# Side-chain recognition between a minibinder and an archaeal methyltransferase

The target was the SAM-dependent methyltransferase TRM5/TYW2-type domain-containing protein from Candidatus Methanomethylophilaceae archaeon.

Target sequence: MVLLDTGVKGDMRVRDLTPIYGKGSTETVHRESGVSMAVDPATVYFNPRLATERLRIAALVEDGETVIDMFAGVAPFPLVICRHARPKAVYAIDMNPEAKRLMDINIRKSGCDRIFSILGDAREEIVKLPPADRVIMNLPQSAGDFLQDALRHMKKGGTVHLYSIHERSEVEREIGELVGRMHTMGLPCEINGIREMKSYSPTSAVYATDILRG

Starting binder sequence: QSLLLNVKEAFREVFLQKLQKFEKLAKELGDSFDEAVKAMKRLLKDMDEALARDDLTEEEQSEIFAKYIKKMKKAIRKFKRRHRRRRHHHH

Here is the predicted structure of the unmutated complex.
Amino acid sequence: MVLLDTGVKGDMRVRDLTPIYGKGSTETVHRESGVSMAVDPATVYFNPRLATERLRIAALVEDGETVIDMFAGVAPFPLVICRHARPKAVYAIDMNPEAKRLMDINIRKSGCDRIFSILGDAREEIVKLPPADRVIMNLPQSAGDFLQDALRHMKKGGTVHLYSIHERSEVEREIGELVGRMHTMGLPCEINGIREMKSYSPTSAVYATDILRG
Amino acid sequence: QSLLLNVKEAFREVFLQKLQKFEKLAKELGDSFDEAVKAMKRLLKDMDEALARDDLTEEEQSEIFAKYIKKMKKAIRKFKRRHRRRRHHHH
């Protein structure tokens, strides 16, 4: 099976992978950090180059945390967190029905009884959940638009892990402006770190930003 | 000061955050935890030394980090269990 990556489609973060040759399904098994997971790049966004970042997040999780993954995909962050940490609960939200199907398979195979998958719109579903200690926002094209929803629903002192695309020359300014807007909305928070993940274009990259809720 | 962190700096920051929480807990409990704190600081030093090589792949860096963070988490849990037992014996 040979796939051509033509980019990310729509709000569901589905990569547009047109099969060139192959005998069937684009489903395969990905392994990282002691976890195996079913992925299907033709129908559900999955970035294997975030393996180190998923381990970093799992290491940060304290025993007994409530964690919400707002755009879970096939649930790679929840699976790695459950493998390497002792959360109270991890809620995995995705609006893509194919993501829900695959993450349910992955959760069942993992044997983790603390991951709860949810099919729905992250803004609508997050308000139904217990307040979070940690929120993961891996939707690089649009994640900034959801930051207020995450901050409103999390505990004081909690952390947001935001993934967003910026020009390298503008990243600190643009994230600072986003945080400043949260302050004007009565949602105090501060930047605790920014890390370049991977190039998106010759001048831009995906960044991982840790934001502390005041 | 820069808000941008490379991979090694990000891993070190995770370790430091957990160490700082442990030091605060130890001090608030009023017990002498010098040996436990020294052991955790040695784990950080050993991790820094293991990550110092210039020829490590990102996967190798992750494996080293996973090894040392697991050791630190285990030490924190062991300390909490021992403290609970000591409190019961004093009552």

All structures and binding changes described here were predicted by computation, not observed in experiments.

## The polar edge and the N-terminal end

In the first trial, the binder variant Arg77Gln showed a loss of predicted affinity. Arg77, in the binder's third helix, had formed a salt bridge with target Asp63 while lying against the like-charged target Arg86. Glutamine only grazed Arg86, and binder Lys73 lost its contacts with target Ala58 and Ala59. The salt bridge was probably worth more than the repulsion that accompanied it.

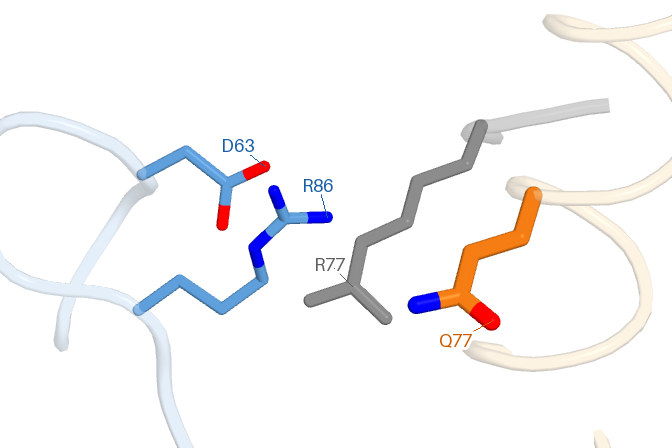
Arg77Gln beside target Asp63 and Arg86, with the old side chain gray, the new one orange and target residues blue. These views use one predicted model apiece and draw its polar contacts as dashes; some don't hold up in repeat predictions, and the text doesn't count them.

The model placed Leu4Phe with Lys21Arg, both in the first helix, about level with the best design so far, still the starting sequence. Phe4 kept leucine's contact with target Ile194 but exchanged target Tyr207 for Val171, while Arg21 preserved the salt bridge to target Glu62. Each retained its predecessor's chemical character, and neither was kept.

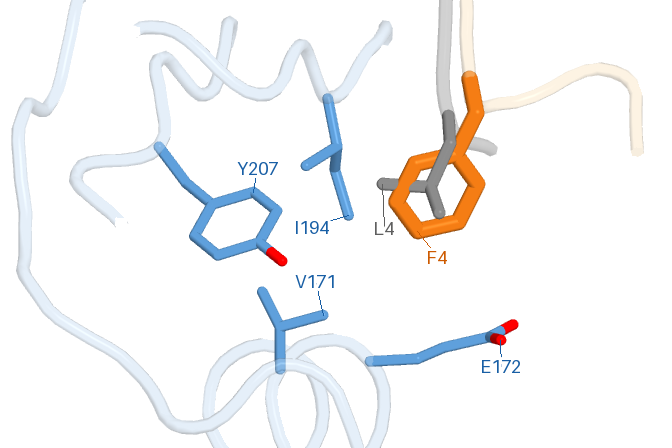
Leu4Phe with target Val171, Glu172, Ile194 and Tyr207.

Under Lys73Met, predicted affinity moved downward. The lysine, in the third helix, had donated hydrogen bonds to the backbone of target Ala58 and His84 and rested against Ala59. Methionine touched Ala59 and His84 but had no donor to offer, suggesting that this site needed the ammonium tip as well as a long side chain.

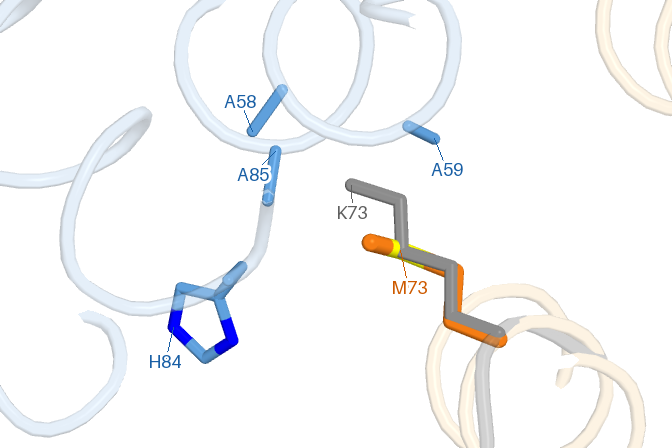
Lys73Met, with the old binder laid onto the new pose, among target Ala58, Ala59, His84 and Ala85.

## The helical face and its border

The variant Phe11Asn suffered a large loss of predicted affinity. Phe11, in the first helix, had lain against target Thr52, and with asparagine the model could no longer place the binder reliably. The large nonpolar ring may have supported the interface, the binder's own fold, or both.

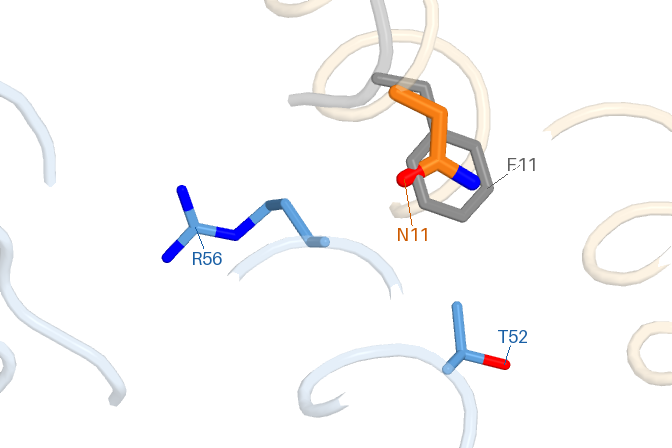
Phe11Asn near target Thr52 and Arg56.

The prediction for Lys74Glu placed it above the best design so far, and the substitution was carried forward. Neither side chain at this third-helix position made a steady target contact in this comparison, and binder Glu58 and Ser62 lost their hydrogen bonds to target Thr52. The contacts therefore did not explain the gain, although a negative charge plausibly suited the neighborhood of target Arg86 better than a positive one.

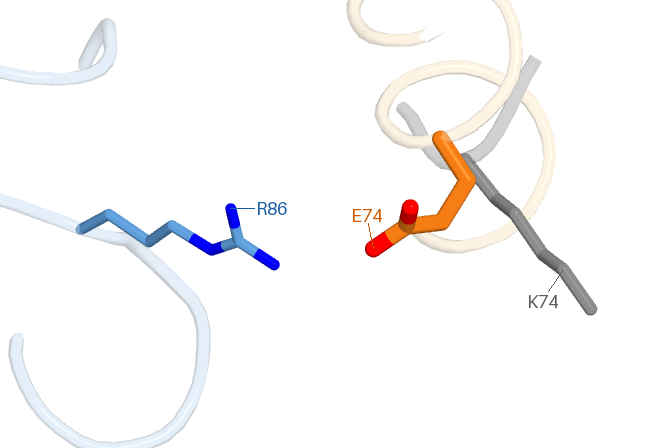
Lys74Glu near target Arg86.

Under Arg77Lys, predicted affinity fell steeply. Lysine remained close to the positive target Arg86 but lost the salt bridge to Asp63, and binder Lys73 lost its hold on target Ala58 and Ala59. Contacts gained along the first helix did not compensate. Since glutamine had also fared worse, the reach and broad hydrogen-bonding head of arginine seemed to matter more than charge alone.

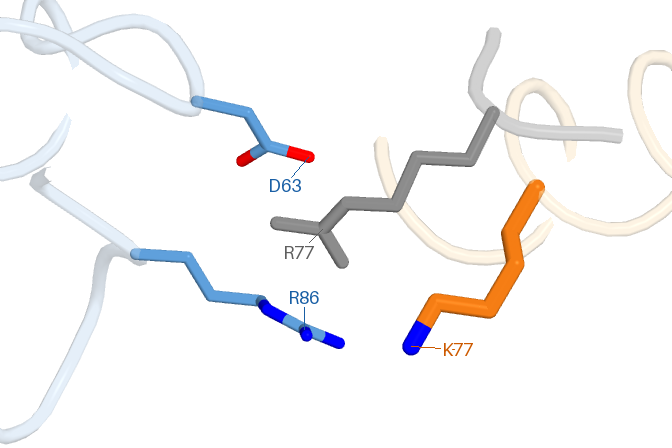
Arg77Lys beside target Asp63 and Arg86.

The variant combining Val14Ile and Glu74Ile showed a large predicted loss. Val14, in the first helix, had fitted against target Arg56, Ala59 and Leu60, whereas isoleucine kept only the latter two. Binder Phe65 also parted from target Leu55. Ile74 made no steady contact and removed the recently introduced negative charge, so either substitution could have been responsible.

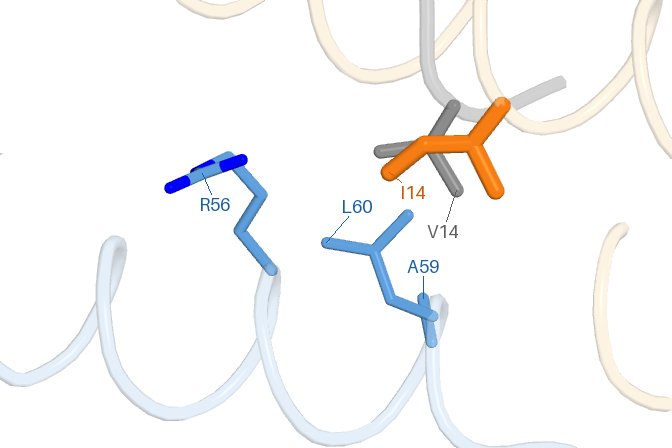
Val14Ile against target Arg56, Ala59 and Leu60.

The model ranked Lys73Glu far below the best design so far. Lysine had been donating hydrogen bonds to the backbone of target Ala58, Ala59 and His84. Glutamate could not serve those carbonyl oxygens and brought its negative charge close to target Asp63. Although binder Glu58 and Ser62 regained their hydrogen bonds to Thr52, these apparently counted for much less.

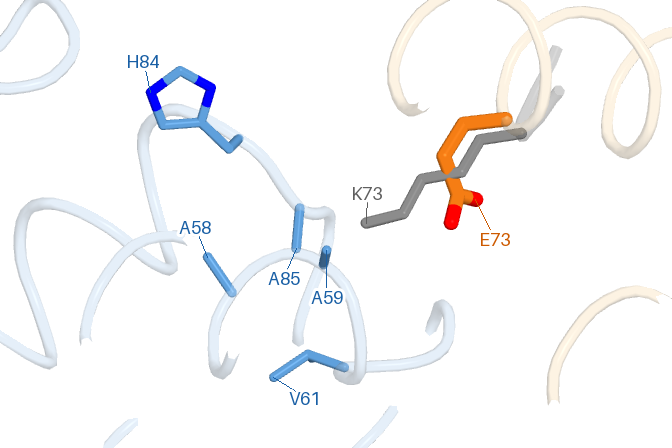
Lys73Glu among target Ala58, Ala59, Val61, His84 and Ala85.

## The surface around target Thr52

Under Ala10Met with Ser62Met, predicted affinity moved upward, and both substitutions were carried forward alongside Glu74. Ala10, in the first helix, had only brushed target Arg56 and Arg195, and Ser62, in the third, had scarcely reached Thr52 and Leu55. Met10 now lay against Thr52 and Arg56, and Met62 covered Ala51, Thr52 and Leu55. Long, flexible, nonpolar side chains probably filled space that the small ones had left open, though their separate contributions were not resolved.

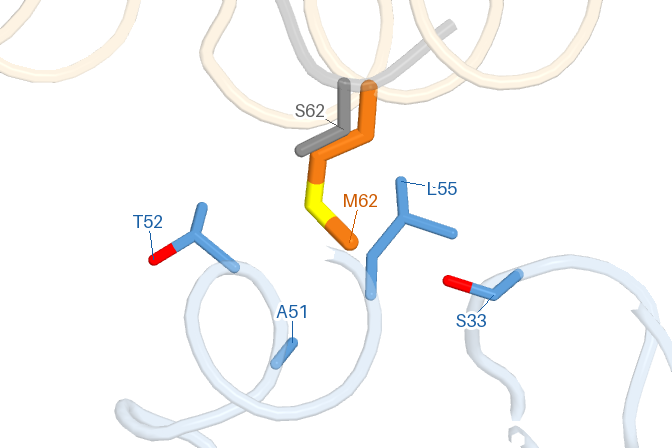
Ser62Met with target Ser33, Ala51, Thr52 and Leu55.

The variant Glu58Tyr lost predicted affinity. Glu58, in the third helix, had rested against target Thr52, and tyrosine formed hydrogen bonds to both the side chain and backbone of that residue. However, binder Val14, Lys18 and Ala66 lost packing against target Leu60, Ala59 and Leu55, respectively. The bulky ring may have gained its hydrogen bonds at the expense of the wider fit.

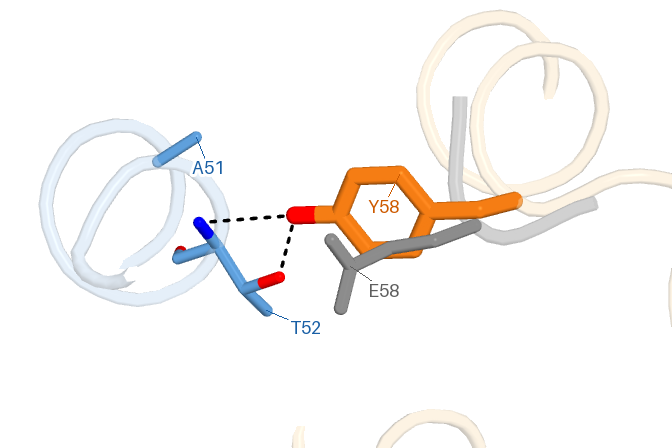
Glu58Tyr beside target Ala51 and Thr52.

The calculation put Lys18Pro with Met62Ser below the best design so far. Lys18 had leaned on target Ala59 and donated a hydrogen bond to its backbone. Proline made no steady contact and could also have distorted the first helix. Ser62 gave up most of the methionine's coverage of target Ala51, Thr52 and Leu55, so the loss could not be assigned to one substitution.

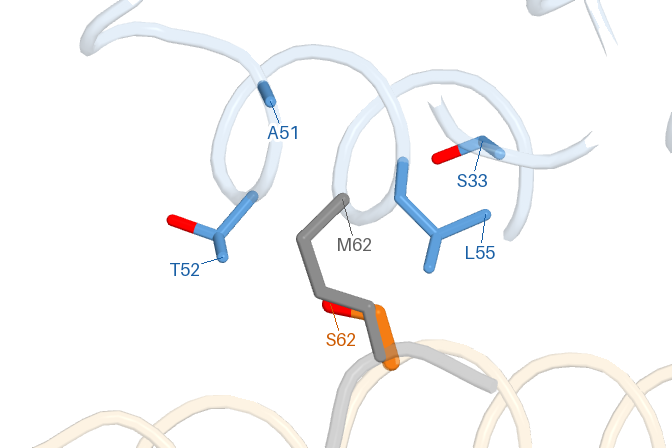
Met62Ser with target Ser33, Ala51, Thr52 and Leu55.

## The binder's second helix

Under Glu49Ala, predicted affinity stayed about the same, and the substitution was not retained. Neither glutamate nor alanine made a steady contact with the target, consistent with a position that contributed little to recognition.

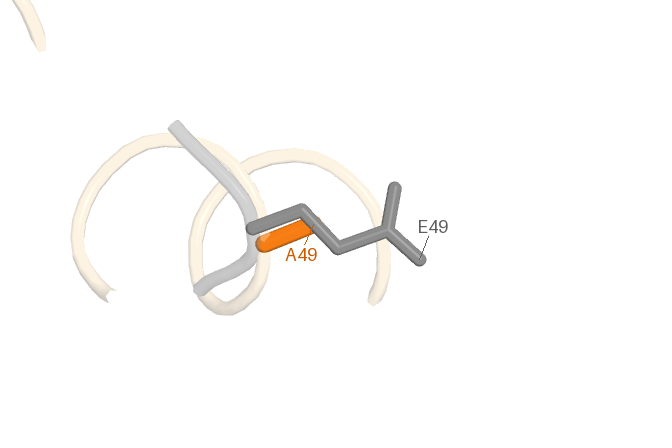
Glu49Ala, with no target residue close enough to be drawn.

## Contacts along the target helix

The variant carrying Met10Ile and Glu58Asp showed roughly unchanged predicted affinity and was set aside. Ile10 kept the contact with target Arg56 but not Thr52, and the shorter Asp58 no longer reached Thr52 either. These particular threonine contacts thus seemed dispensable while Met62 was present, although opposing effects of the two substitutions could not be excluded.

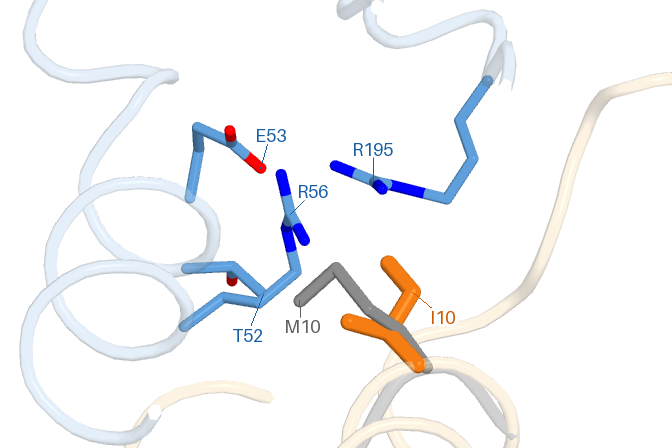
Met10Ile near target Thr52, Glu53, Arg56 and Arg195.

The model placed Glu58Ile with Phe65Leu below the best design so far. Ile58 lost touch with target Thr52. Phe65, in the third helix, had spanned target Leu55 and Ala59, whereas leucine only skimmed Leu55, and neighboring binder Ala66 lost that contact too. Reduced nonpolar coverage was a plausible cause, but neither substitution was tested alone.

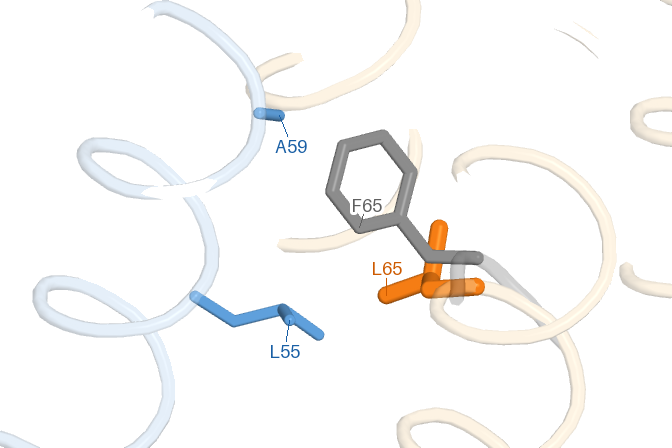
Phe65Leu beside target Leu55 and Ala59.

Under Met10Ala with Lys73Leu, predicted affinity dropped sharply. Ala10 touched target Arg195 in place of Thr52 and Arg56. Leu73 stayed against target Ala59 but could not make lysine's hydrogen bonds to the backbone of Ala58, Val61 and His84. The binder shifted, gaining N-terminal contacts with target Glu172 and Ile194 while losing some with Ala51 and Thr52. The result agreed with the earlier replacements of Lys73, though Ala10 may have shared in the loss.

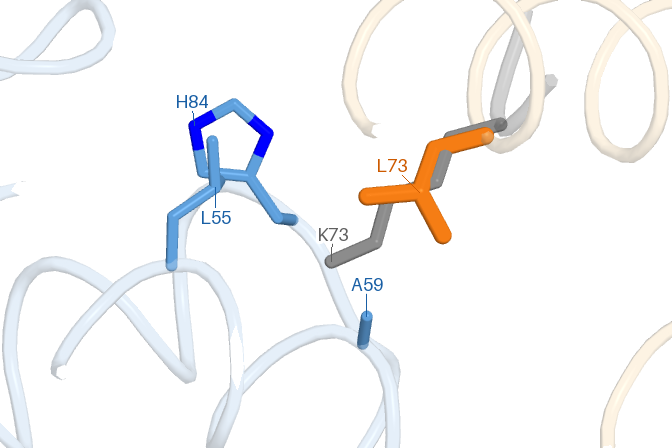
Lys73Leu, with the old binder laid onto the new pose, near target Leu55, Ala59 and His84.

The variant Met10His showed a loss of predicted affinity. Histidine lay against target Arg195 and gave up methionine's contacts with Thr52 and Arg56. A rigid, polar ring probably suited this surface less well than an aliphatic side chain, which could settle along the hydrocarbon portion of Arg56.

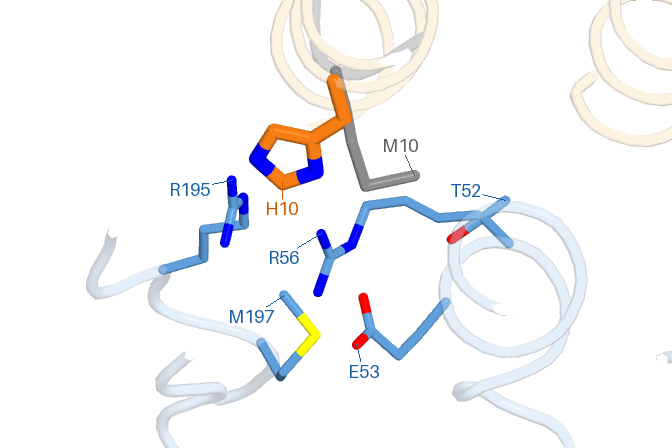
Met10His among target Thr52, Glu53, Arg56, Arg195 and Met197.

## The assembled interface

The best design overall carried Ala10Met, Ser62Met and Lys74Glu. Its predicted binding was far better than that of the starting design, and its interface was modelled with confidence. In this complex, binder Glu74 formed a salt bridge with target Arg86, supporting the electrostatic reading of its earlier gain.

Final binder sequence: QSLLLNVKEMFREVFLQKLQKFEKLAKELGDSFDEAVKAMKRLLKDMDEALARDDLTEEEQMEIFAKYIKKMKEAIRKFKRRHRRRRHHHH

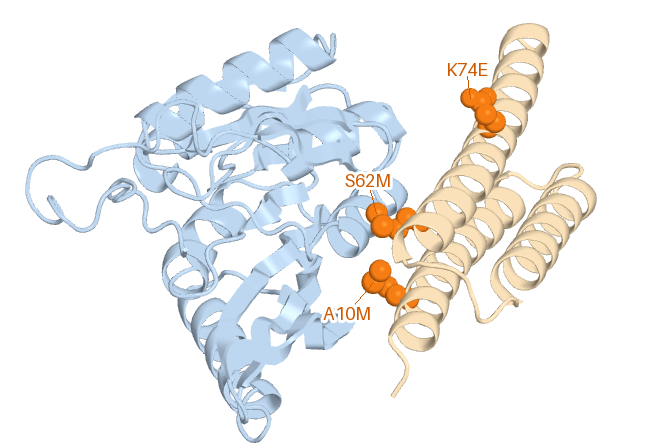
The whole final complex, with the target pale blue, the binder pale orange and the side chains that differ from the start as orange spheres.

The predictions favored nonpolar coverage of the target helix running from Ala51 to Leu60. Binder Met10 and Met62 supplied it together, alongside Val7, Val14, Phe65, Ala66 and Ile69, and phenylalanine was much preferred to asparagine at position 11. At the polar edge, they favored Lys73 as a donor to the target backbone, arginine at position 77 for target Asp63, and glutamate at position 74 for target Arg86. Binder Lys18 added a hydrogen bond to the Ala59 backbone, and a positive side chain at position 21 paired with target Glu62.

The predictions disfavored nonpolar or acidic residues at binder position 73, lysine or glutamine at 77, histidine at 10 and tyrosine at 58. Proline at 18, isoleucine at 14 or 74, and leucine at 65 were suspect, but only on the evidence of paired substitutions. Extra hydrogen bonds to target Thr52 brought no predicted advantage when the surrounding packing or the Lys73 contacts were lost.